User: The target is Ribonuclease 3 from Listeria monocytogenes serotype 4a: MNQWEELQESVGFDFKDVELLKQAFTHSSYVNEHRRENVKDNERLEFLGDAVLELTVSDYLFNKYPDMAEGHMTKMRAAIVCEPSLVEFAEAVHFSKYVRLGKGEEKAGGRTRPALLADVFESFIGALYLDNGIDKVVTFLERVIFPKIDAGAYLQTVDYKTQLQEIVQRDRDVLIEYDILGETGPAHNKAFDAQVIVNGQVLGKGSGRTKKQAEQSAAQFAINQLTHR

The starting minibinder, our first template, is: MIKIEVYDKEDNRLIGGAYLYETKRRRYIKFFEYRIFPNGKFEYIISENKFKANTKEEVEKAIKEFKEYVKKRIEELGEDIEVYYKIEVDL

Structure prediction before any mutation:
Amino acid sequence: MNQWEELQESVGFDFKDVELLKQAFTHSSYVNEHRRENVKDNERLEFLGDAVLELTVSDYLFNKYPDMAEGHMTKMRAAIVCEPSLVEFAEAVHFSKYVRLGKGEEKAGGRTRPALLADVFESFIGALYLDNGIDKVVTFLERVIFPKIDAGAYLQTVDYKTQLQEIVQRDRDVLIEYDILGETGPAHNKAFDAQVIVNGQVLGKGSGRTKKQAEQSAAQFAINQLTHR
Amino acid sequence: MIKIEVYDKEDNRLIGGAYLYETKRRRYIKFFEYRIFPNGKFEYIISENKFKANTKEEVEKAIKEFKEYVKKRIEELGEDIEVYYKIEVDL
């Protein structure tokens, strides 16, 4: 079984045009060293895949969180499709070993470069879209991305502190303050408690594994109190 | 469609599952899990093990294997958690 057959079995999709799959994993450095082979790099597939990924993630968030504000969904989507996240997804599906690199790029450590791996993830999405269609892209994301969303990994990227500010400062300047009340637990697993004070009154309390997360939790509590959520 | 998910009963958090992988000629199930490290890092892991899923009997066996896998992983990690499953099978 060659590497492309191995990849198709690993991701669970048959490509009608295996050359498209190969293209998705072909870096420009490989093309530069193999010009006589008339191969294409993955840059145009990355361009397409970026749009497909944005659309499919947006659609998922829209349906999963029907009460979530647009600004909130935009921030979540950005966190989901950012370079560090795409690198995590590419590593989870072991894409790095299938990338075709020029010898110079290989020696320079390109196979482990974050930007390169993120690009490959997007170009694979583009290739899968073209070859198999949007429904198969969604099936792939249901295995690789959406479970992490469902586990709540990106809920803490919501800026509740900003949302609270928008609610309470809509009509006039109101002082918002955050206090860290304490910390508990061992150094590698600390929990912080925070409160938020609005116009001199404690309006929310929360906790988190960082001071920032605790403050966001306190802000979320305050928002719920103000909106009866 | 075959979708098997396991949740932490206390907070309803998705902690793992098993999904169908289908090619033109083969159908199989792979397990996945979410791992939280002491530093708060969150990791998604897809098992390399594959279970045939071409027949109803093979699917039933894979579901049993998944539940045994979950039990072993909880015991290995020293975790004291109760779980529940959501299972969707549409052959």

Every structure and outcome here reflects a computed view of the interface, not a laboratory measurement.

How should binder mutant Y44->R + I81->K, in strand 4 and a loop, rank against the template?

Model: The template has no reliable placement on the target, so its residues have no assignable contacts. The mutant is predicted to rank below it. It adds positive charge but is also unplaced, leaving the loss unexplained.

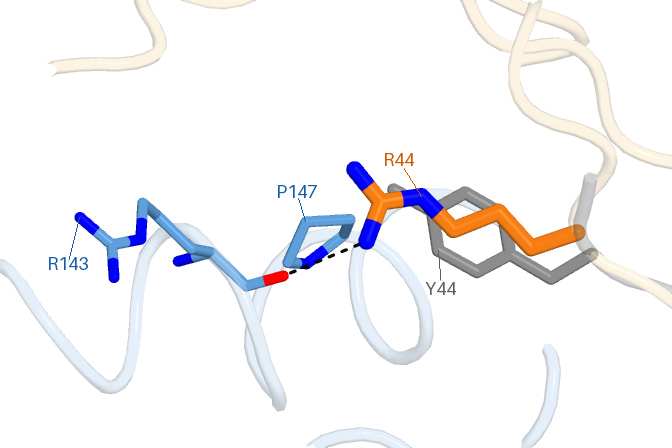
Y44->R with target R143 and P147, the old binder overlaid on the new pose (old side chain gray, new orange, target residues blue). These views use one predicted model apiece and draw its polar contacts as dashes; only those that persist from model to model count as bonds in the text.

User: E5->K + F37->L + Y44->R, in binder strands 1, 3 and 4: keep or toss?

Model: Toss; predicted binding worsens. The binder gains positive charge and loses aromatic rings, without settling on a site.

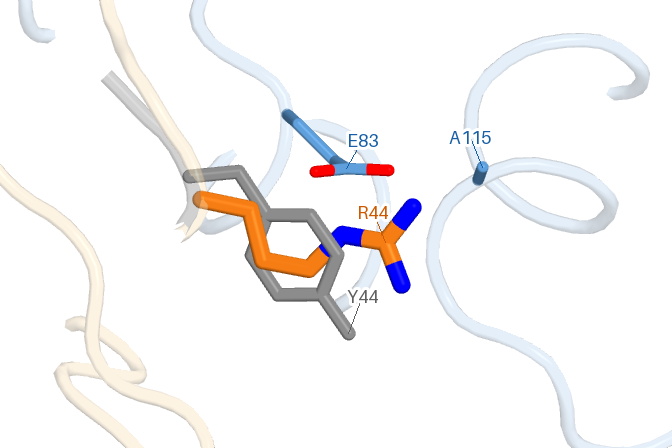
Y44->R with target E83 and A115, the old binder overlaid on the new pose.

User: Does Y19->E + Y21->F + E22->K, all in strand 2, weaken binding?

Model: Yes, it is predicted to. Trading a ring for an acid, removing a hydroxyl and reversing a charge yields no dependable contacts to interpret.

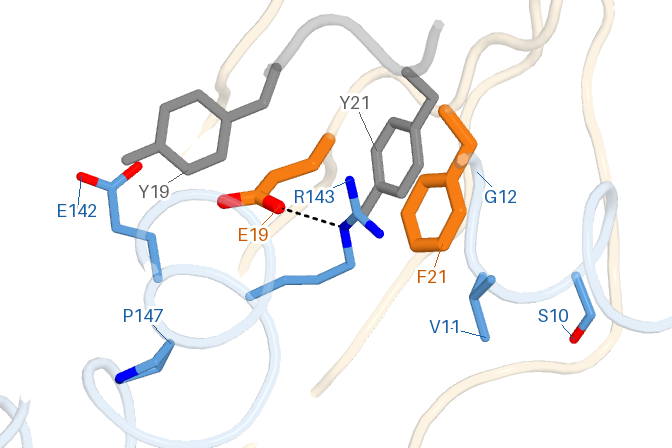
Y21->F + Y19->E with target S10, V11, G12, E142, R143 and P147.

User: Where does just F37->L + Y44->R rank?

Model: Below the template in predicted binding, and still unplaced. The pair is unfavorable here even without the binder's E5->K.

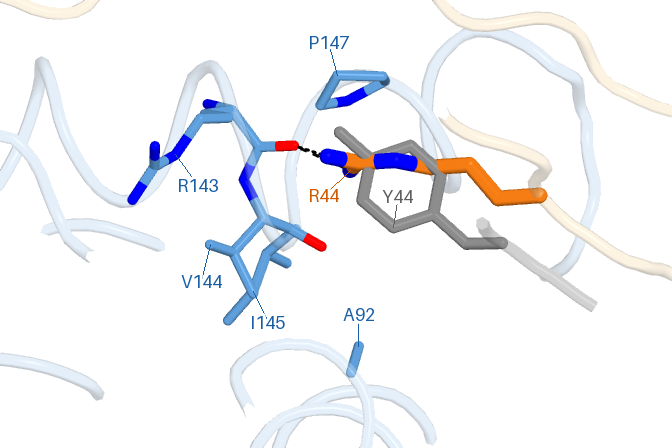
Y44->R with target A92, R143, V144, I145 and P147.

User: Keep or toss Y19->I + Y21->H + K24->M + Y28->N, spanning strands 2 and 3 and their connecting loop?

Model: Toss; modelled binding worsens. Losing tyrosines may remove useful packing surface, but the docking is too uncertain to tell.

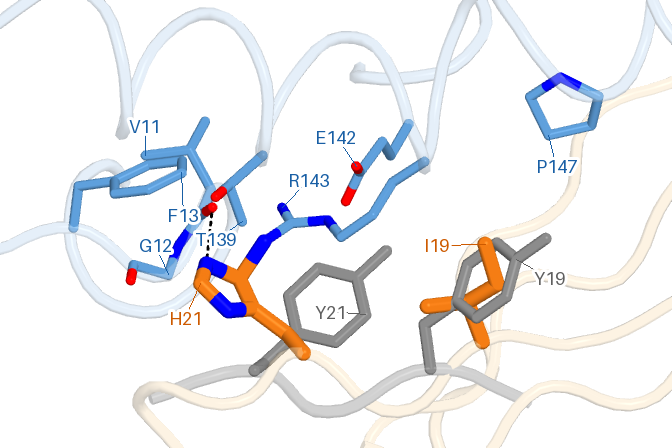
Y21->H + Y19->I with target V11, G12, F13, T139, E142, R143 and P147.

User: Does L20->Q + Y21->Q + Y28->F, in those same strands, weaken binding?

Model: Yes, according to the prediction. Strand 2 becomes more polar and binder position 28 loses its hydroxyl, though no credible pose shows which matters.

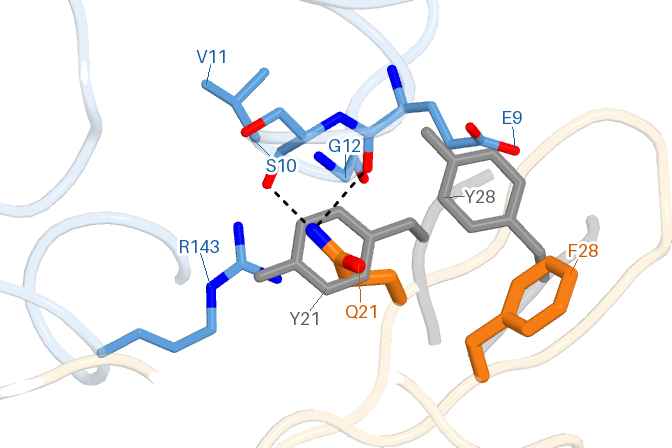
Y21->Q + Y28->F with target E9, S10, V11, G12 and R143.

User: How does L14->W + Y28->N rank?

Model: Its predicted binding falls below the template's. A loop residue grows while strand 3 loses a ring, and the cause remains unresolved.

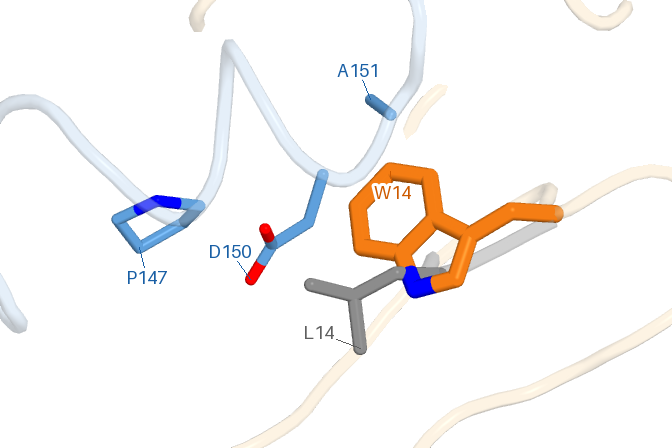
L14->W with target P147, D150 and A151.

User: Y21->D + R26->N + F42->E, across strands 2, 3 and 4: keep or toss?

Model: Toss; binding is expected to worsen. The sheet becomes more negative and less aromatic, with no trustworthy contacts to explain the result.

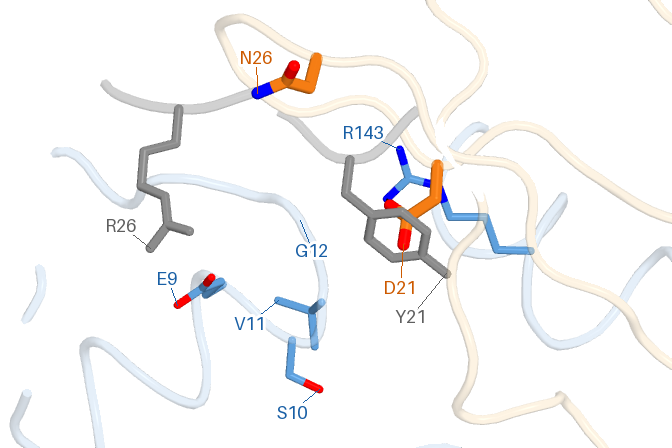
Y21->D + R26->N with target E9, S10, V11, G12 and R143.

User: Does E22->K + I46->E + D80->E, in strand 2, strand 4 and a loop, weaken binding?

Model: Yes, computed binding drops. Its placement is too uncertain to suggest why, and the starting design remains the template.

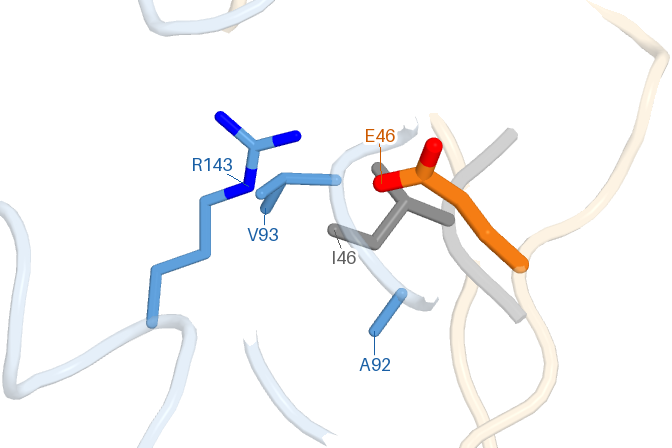
I46->E with target A92, V93 and R143.

User: How should E33->D + Y44->R + I74->K, in strand 3, strand 4 and helix 1, rank?

Model: Far above the template in predicted binding, so it becomes the new template. The binder now takes a defined pose, with its R44 grazing target A92 and R143, while its D33 and K74 make no lasting contact.

Those light touches hardly explain so large a gain. Y44->R also appears in three losing mutants, so the credit belongs to the combination, which might act through the binder's own fold.

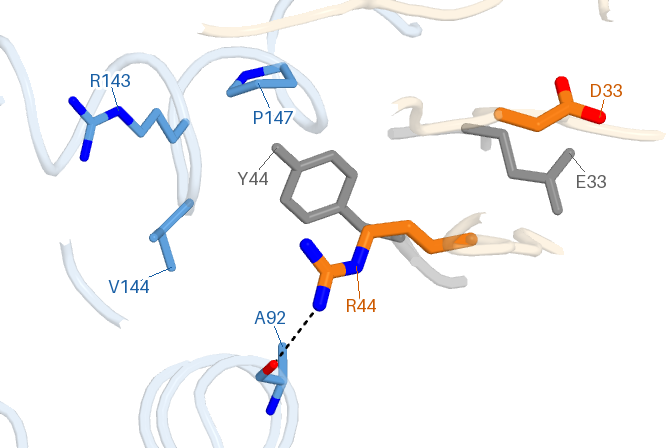
Y44->R + E33->D with target A92, R143, V144 and P147.

User: T23->R + F37->H + G40->W: keep or toss?

Model: In the template, strand 2's T23 rests against target G12, F13 and D14. Binder F37 skims target N189 and R209, and binder G40, in strand 4, has no regular partner.

Toss; predicted binding worsens sharply, and the defined pose is lost. A long arginine may not fit where compact threonine meets the target loop, although either other substitution could contribute.

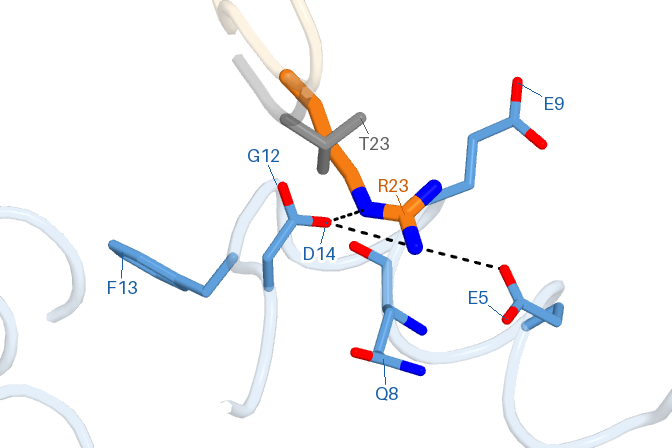
T23->R with target E5, Q8, E9, G12, F13 and D14.

User: Does K24->P + N39->D + R44->I weaken binding?

Model: Binder loop residue K24 lies against target D14 and hydrogen-bonds to it through the backbone. Binder N39, in another loop, has no stable contact, and R44 brushes target A92 and R143.

Yes, predicted binding weakens, so the template stays. Binder P24 only grazes target D14, D39 remains unengaged, and I44 packs against target A92 and V144. The pose shifts, adding contacts such as a salt bridge from binder D11 to target R209, but breaking the backbone hydrogen bond between binder L14 and target D150. Proline lacks a backbone NH, which could explain the lost bond to target D14 and part of the decline.

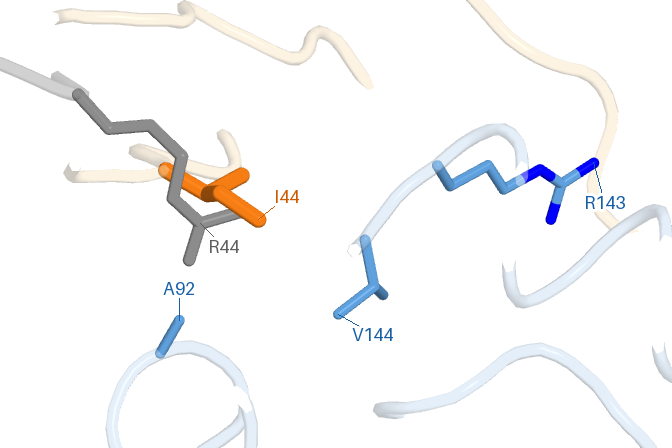
R44->I with target A92, R143 and V144.

User: Where does D11->N + I81->K rank?

Model: Both are binder loop positions without consistent target contacts. The mutant is predicted to rank far above the template and replaces it.

Neither new residue engages the target, but the pose shifts. Binder F42 now meets target A151 and binder R44 meets target V144, while binder Y19 leaves target P147. A more positive binder might suit this site's many acids, but I81->K is also in the first, losing mutant, and neither substitution is tested alone.

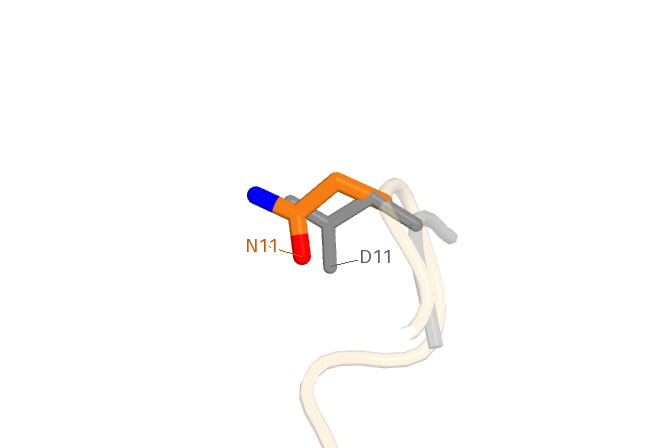
D11->N, with no target residue near enough to draw.

User: Keep or toss T23->G + I36->T + P38->S?

Model: Binder T23 sits against target E9, G12, F13 and D14. Binder I36, in strand 3, covers target A151, G152 and A153, while the binder's loop residue P38 has no steady partner.

Toss; modelled binding is far worse, with no reliable pose left. Glycine removes a packing side chain and threonine makes a nonpolar contact more polar, plausibly loosening two patches at once. Losing proline may also make the loop floppier.

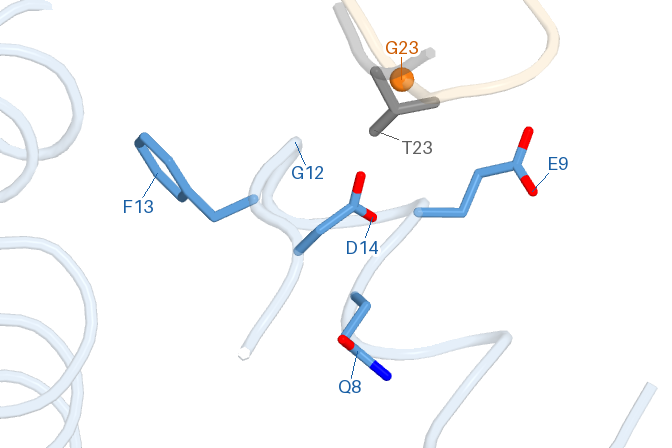
T23->G with target Q8, E9, G12, F13 and D14.

User: Does G16->Y + G17->A + F37->L + E82->D weaken binding?

Model: None of these binder residues holds a target contact in the current template: G16 and G17 in strand 2, F37 in strand 3, or E82 in a loop.

No, predicted binding strengthens slightly, and all four are carried forward. Their replacements make no persistent contact either. Elsewhere, binder K3 gains a salt bridge to target E142, binder Y19 returns to target P147, and binder I36 loses target G152. Replacing glycines may steady the strand, though that effect is not isolated.

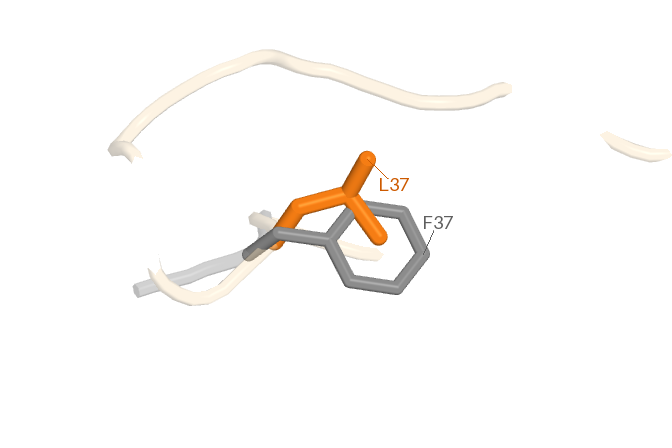
F37->L, with no target residue near enough to draw.

User: Which design is best overall?

Model: The one carrying D11->N + G16->Y + G17->A + E33->D + F37->L + Y44->R + I74->K + I81->K + E82->D. It has a confidently modelled interface and is predicted to bind far better than the start: MIKIEVYDKENNRLIYAAYLYETKRRRYIKFFDYRILPNGKFERIISENKFKANTKEEVEKAIKEFKEYVKKRKEELGEDKDVYYKIEVDL

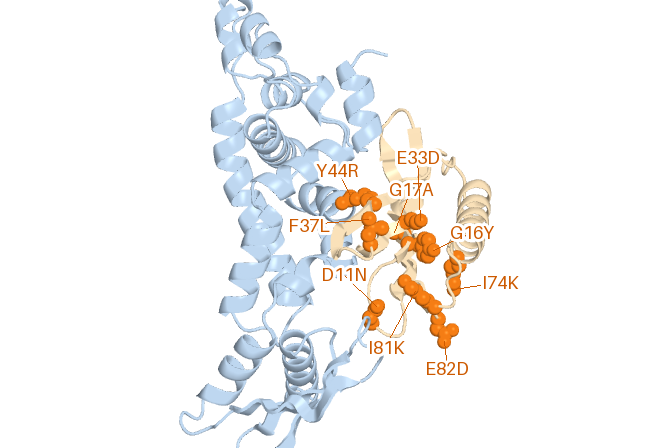
The final complex, with the target pale blue, the binder pale orange and side chains that differ from the start as orange spheres.

User: What does this target want from a binder?

Model: The predictions favor a sheet that spans two patches. At target E9 to D14, they favor aromatic Y21 and compact T23 on the binder for packing, with the backbone of binder K24 bonding to target D14. Target E9 takes a salt bridge from binder R26 and, through its backbone, a hydrogen bond from binder Y28.

At target E142 to A153, they favor nonpolar and aromatic side chains. Binder L14, Y19 and Y34 gather on target P147, binder I36 and F42 cover target A153, and binder L14 pairs backbones with target D150. Long basic side chains add polar links: binder K3 to target E142, and binder R44 to the backbone of target R143 and V144.

The predictions argue against arginine or glycine at binder position 23, proline at 24, threonine at 36 and stripping the interface's aromatic rings, although each warning comes from combined substitutions. Of the retained substitutions, only Y44->R touches the target, so positions away from the interface deserve attention too, perhaps because they shape how the sheet is presented.